Biochemist: The target is a bacterial MaoC family dehydratase, and the binder is a 70-residue minibinder.

Target sequence: MTTVPLARLRDLTGTELGPTGWQEVGQDRIDAFADATGDHQWIHTDPGRAASGPFGGTVAHGYLTLSLVAAFMQELLRVDGANVRINYGLGKVRFPAALRAGSRVRARLVVRDVDERPDGTVQATYAVTVEADGSAKPVCVAEAISRYAE

Starting binder: QPLTGEEIEKALYEFLSEEFLVDFFDADNYSDEQDDAYWLLVELIMQGLEYYDDFEEAFEYAKKKFEELR

Where do they meet?

Structural biologist: The site spans target loop residues P54, F55, P96 and A136 to P138, helical W42, and strand residues K92, R94 and V141. The binder mainly uses helix 2 and the preceding loop. All structures and binding effects here are computed, not measured.

Biochemist: What does E6W + W39V do to binding?

Structural biologist: Predicted binding falls sharply. Binder E6, in helix 1, only grazes the target, but W39, in helix 2, rests against target F55 and A98 and hydrogen-bonds to the F95 backbone. Valine lacks that reach and donor, a plausible cause, though the variant cannot be placed reliably.

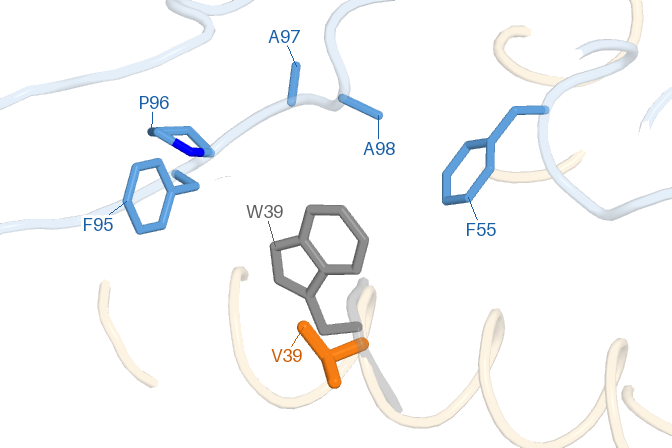
W39V near target F55, F95 and A98, with the old side chain gray, the new orange and target residues blue. Each close-up shows one of several predicted models, with close polar atoms joined by dashes; only those that persist from model to model count as bonds in the text.

Biochemist: Is E6W + N29W + I45W expected to increase affinity?

Structural biologist: No, a large decrease is expected. Originally, binder loop residue N29 makes a backbone hydrogen bond with target K137, and I45, in helix 2, meets target P54. The tryptophans may crowd the interface, but without a dependable pose none can be singled out.

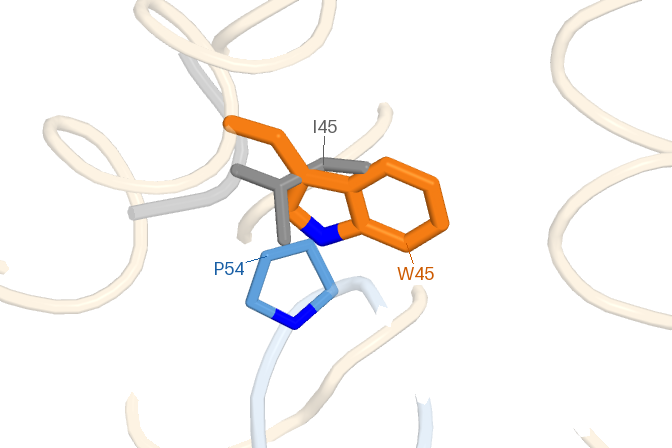
I45W beside target P54.

Biochemist: Y30W + L49N: gain, loss, or wash?

Structural biologist: A predicted gain, making this the incumbent, the design we build on. In the binder loop, W30 keeps tyrosine's contacts with target P96, P138 and V141 and adds R94 and K137. In helix 2, N49 exchanges contact with target G53 for W42 and a hydrogen bond to the S52 backbone. Either the broader ring or the amide could be responsible.

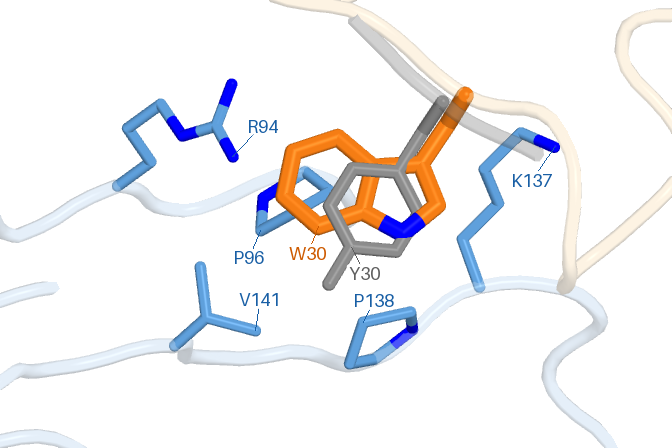
Y30W among target R94, P96, K137, P138 and V141.

Biochemist: Does Q34V + D35V + D54T make it bind better?

Structural biologist: Yes, predicted binding rises, and all three replacements carry forward. In helix 2, V35 settles against target R94 and P96, which aspartate only brushed, suggesting that a compact nonpolar group suits this spot. Binder V34 and loop residue T54 just skim target K137 and S52 respectively, though they may contribute.

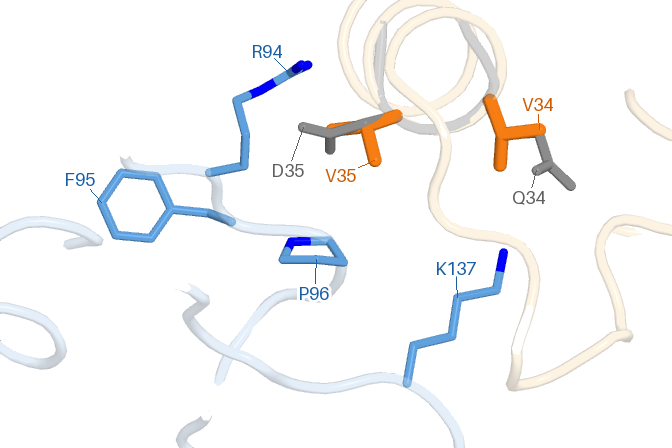
D35V and Q34V near target R94, F95, P96 and K137.

Biochemist: Summarise the consequence of Y13F + N29R + V35F.

Structural biologist: Much weaker modelled binding. F13, in helix 1, leans on target K137, but R29 loses the backbone bond to that lysine. Binder F35 gives up target R94, and W30 loses target P96 and P138. A ring at 35 may displace the tryptophan.

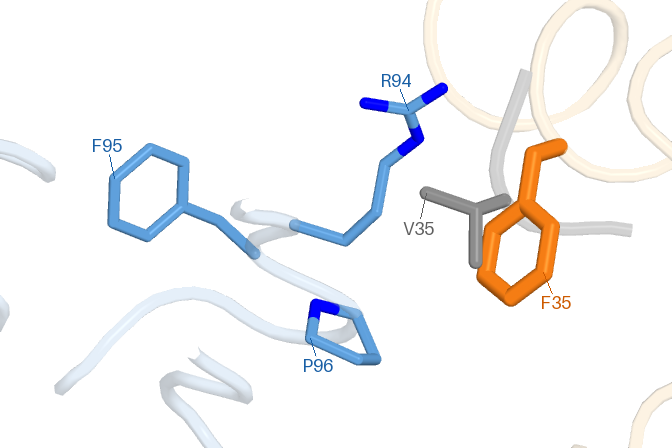
V35F beside target R94, F95 and P96.

Biochemist: Should Y13E + T54L raise affinity?

Structural biologist: No, a steep drop is expected, with no trustworthy pose. In the incumbent, Y13 and T54 only graze target K137 and S52 respectively, so the contacts don't explain it.

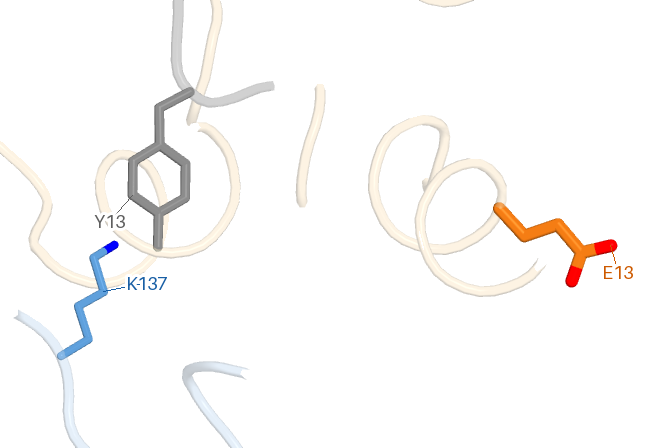
Y13E near target K137, with the variant laid onto the incumbent's pose.

Biochemist: Gain, loss, or wash for W39V + I45T?

Structural biologist: A large predicted loss. Binder T45 still meets target P54, but V39 loses tryptophan's contacts with target F55 and A98 and its bond to the F95 backbone. Binder D36 also loses its salt bridge to target R94. I suspect W39V, although it comes paired with another replacement both times.

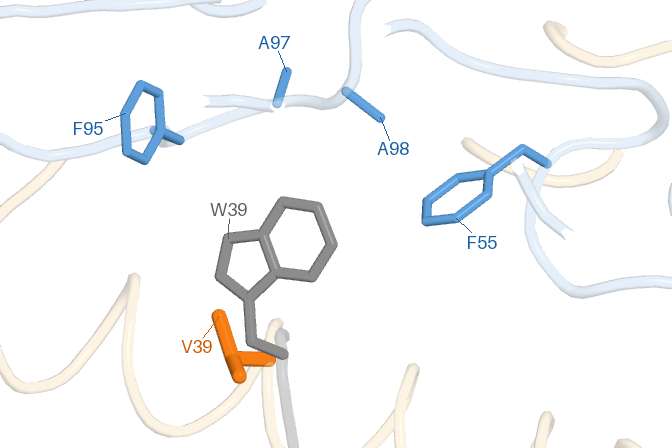
W39V near target F55, F95, A97 and A98.

Biochemist: Does I8F + A27L improve binding?

Structural biologist: No, it is predicted to bind far worse. In helix 1, I8 lies against target P54, whereas F8 meets target F55 and G56. Loop residue L27 keeps alanine's contact with target A136. Leaving the proline or adding bulk may be costly, but the contacts don't settle it.

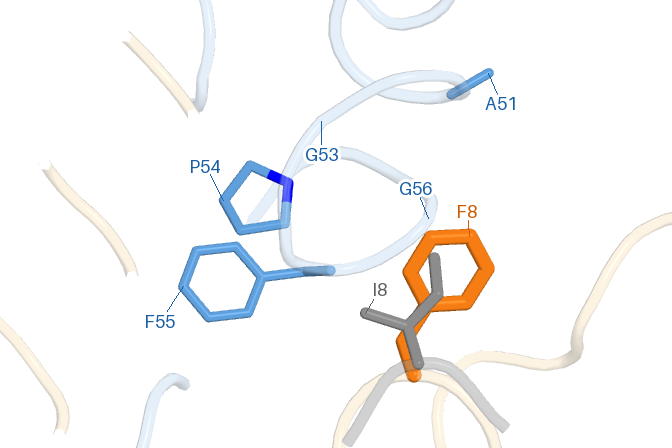
I8F near target P54, F55 and G56.

Biochemist: What is the binding consequence of V35F + E50N?

Structural biologist: A large computed reduction. F35 trades target P96 for F95, and binder W30 again loses P96, consistent with crowding. In helix 2, E50's salt bridge to target R49 becomes a hydrogen bond from neutral asparagine, sacrificing the charge pairing.

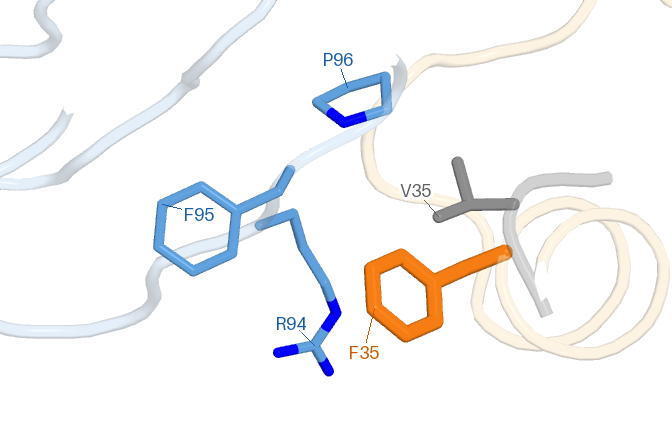
V35F with target R94, F95 and P96.

Biochemist: Is N49M + D53N expected to increase affinity?

Structural biologist: No, a decrease is expected. Binder M49 touches target W42, S52 and G53 but cannot reproduce asparagine's hydrogen bond to the S52 backbone. Loop residue N53 also loses the backbone bond D53 made with that serine. Extra packing apparently fails to repay these polar links.

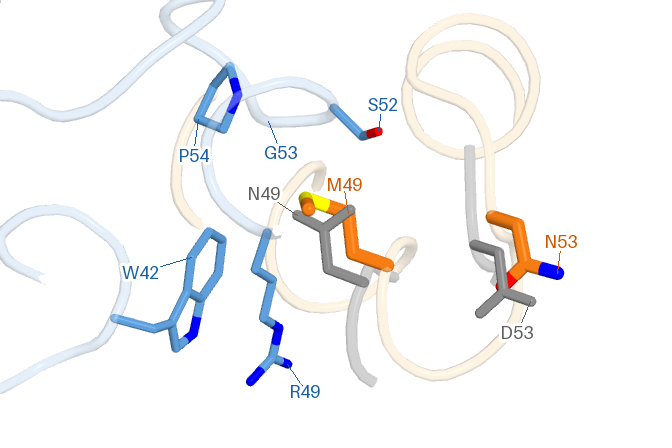
N49M and D53N near target W42, S52 and G53.

Biochemist: L12Q + L21G: gain, loss, or wash?

Structural biologist: A modelled gain, and the new incumbent. In helix 1, L12 hardly reaches target P54, whereas Q12 hydrogen-bonds to its backbone, an amide suiting the proline's carbonyl. Binder loop position 21 has no lasting target contact either way, but glycine could help by altering the loop's shape.

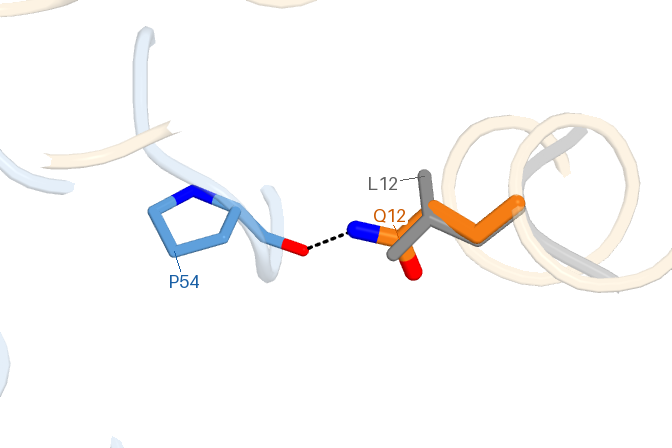
L12Q beside target P54.

Biochemist: Does Q12M + A27M + W30K bind better?

Structural biologist: No, predicted binding is far worse. Binder M12 loses the bond to target P54, while M27 retains target A136. K30 reaches target P138 and V141 but not P96; a slim, charged side chain probably covers this nonpolar patch poorly.

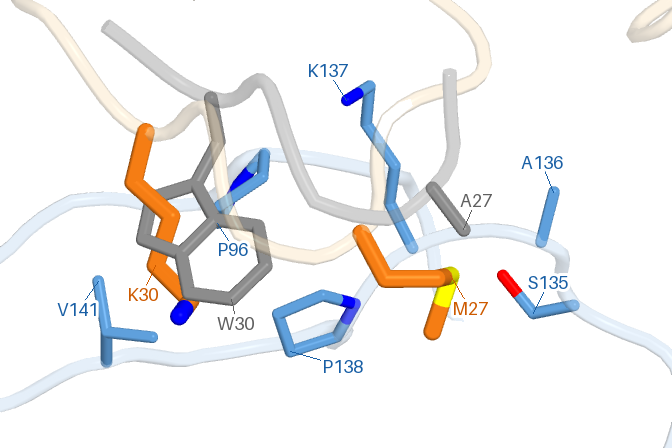
W30K and A27M near target P96, A136, P138 and V141.

Biochemist: Summarise the effect of Q12F + M46Y.

Structural biologist: Greatly reduced binding is predicted. F12 touches target P54 but cannot hydrogen-bond to it. In helix 2, Y46 keeps target W42, I43 and P54 but loses Q41, and binder N49 separates from W42. Flexible methionine may fit here better than a rigid ring.

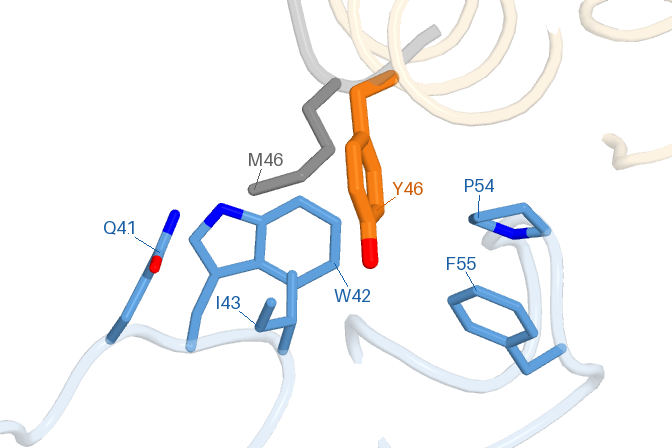
M46Y among target Q41, W42, I43 and P54.

Biochemist: Should N29D + W30M increase affinity?

Structural biologist: No, it is expected to fall. D29 keeps the backbone bond to target K137, and M30 still meets target P96, P138 and V141, so these contacts explain little. Methionine may cover the patch less fully. Elsewhere, contacts with target A136 and Q41 disappear while others form.

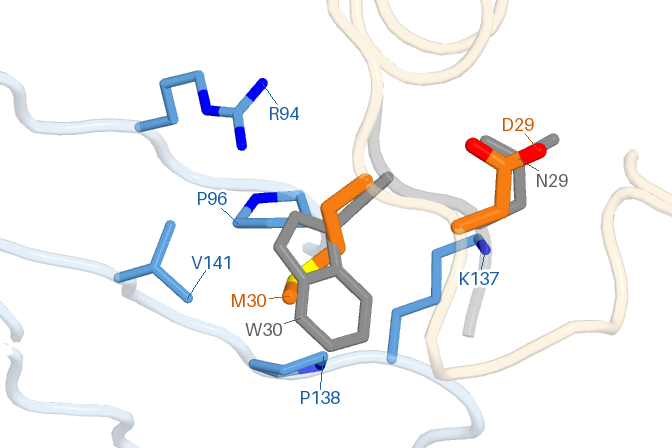
W30M and N29D near target P96, K137, P138 and V141.

Biochemist: Gain, loss, or wash for Y13D + N29Y + V42F?

Structural biologist: A heavy predicted loss. The incumbent's V42, in helix 2, sits against target P54 and F55, where phenylalanine may be too large. The other replacements alter residues beside target K137. With no reliable pose, the cause stays open.

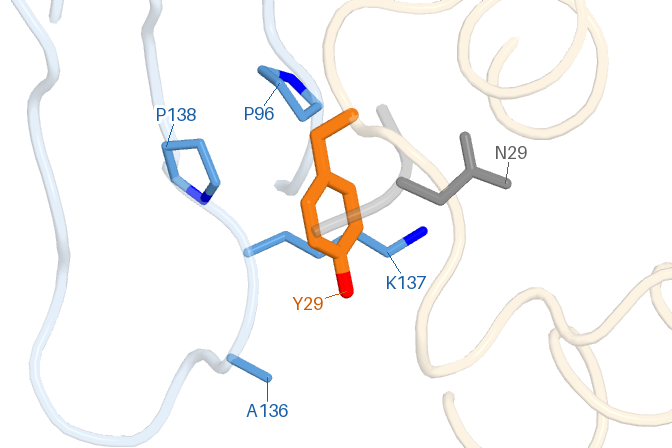
N29Y near target A136, K137 and P138, with the variant laid onto the incumbent's pose.

Biochemist: Does W30V + T54L make it bind better?

Structural biologist: No, computed binding is much weaker. V30 retains target P96 and P138 but loses V141, presumably for lack of reach. Binder L54, like threonine, only skims target S52, yet both variants containing it fare badly, so it may share the blame.

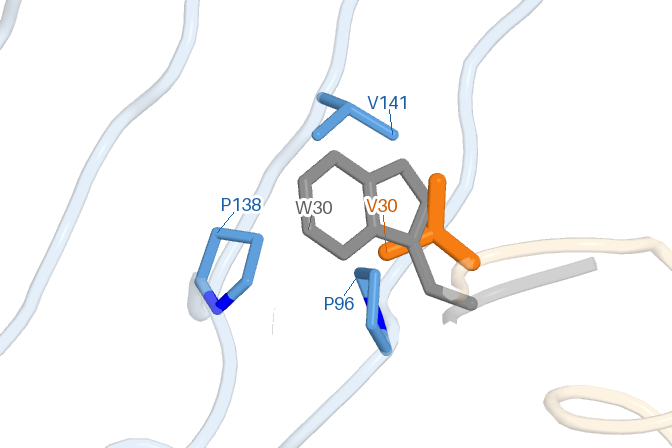
W30V beside target P96, P138 and V141.

Biochemist: Which design is best overall?

Structural biologist: The incumbent carrying L12Q + L21G + Y30W + Q34V + D35V + L49N + D54T. It has a confidently modelled interface and is predicted to bind far better than the start.

Final binder: QPLTGEEIEKAQYEFLSEEFGVDFFDADNWSDEVVDAYWLLVELIMQGNEYYDTFEEAFEYAKKKFEELR

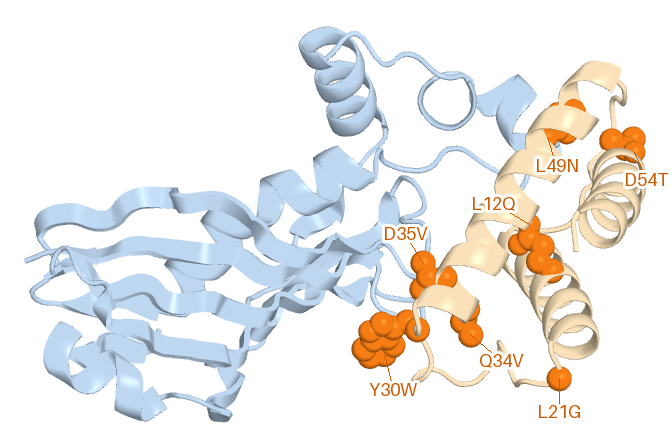
The final complex, with the target pale blue, the binder pale orange and side chains that differ from the start as orange spheres.

Biochemist: What does this target want from a binder?

Structural biologist: The predictions favor tryptophan at binder position 30, over target P96, P138 and V141, and at 39, against target F55 and A98 and bonded to the F95 backbone. They favor aliphatic side chains nearby: V35 against target R94 and P96, and binder I8, V42, I45 and M46 around target P54.

Polar links complete the preferred interface. Binder amides Q12 and N49 reach the target backbone at P54 and S52 respectively, and the binder loop around N29 makes backbone bonds with target K137. Acidic D32 pairs with target K92 and R94, D36 with target R94, and E50 with target R49.

Because the replacements come in groups, individual lessons remain inferences. Still, the predictions argue against shrinking either tryptophan, removing those polar links, or putting aromatic rings at binder positions 8, 35, 42, 45 and 46.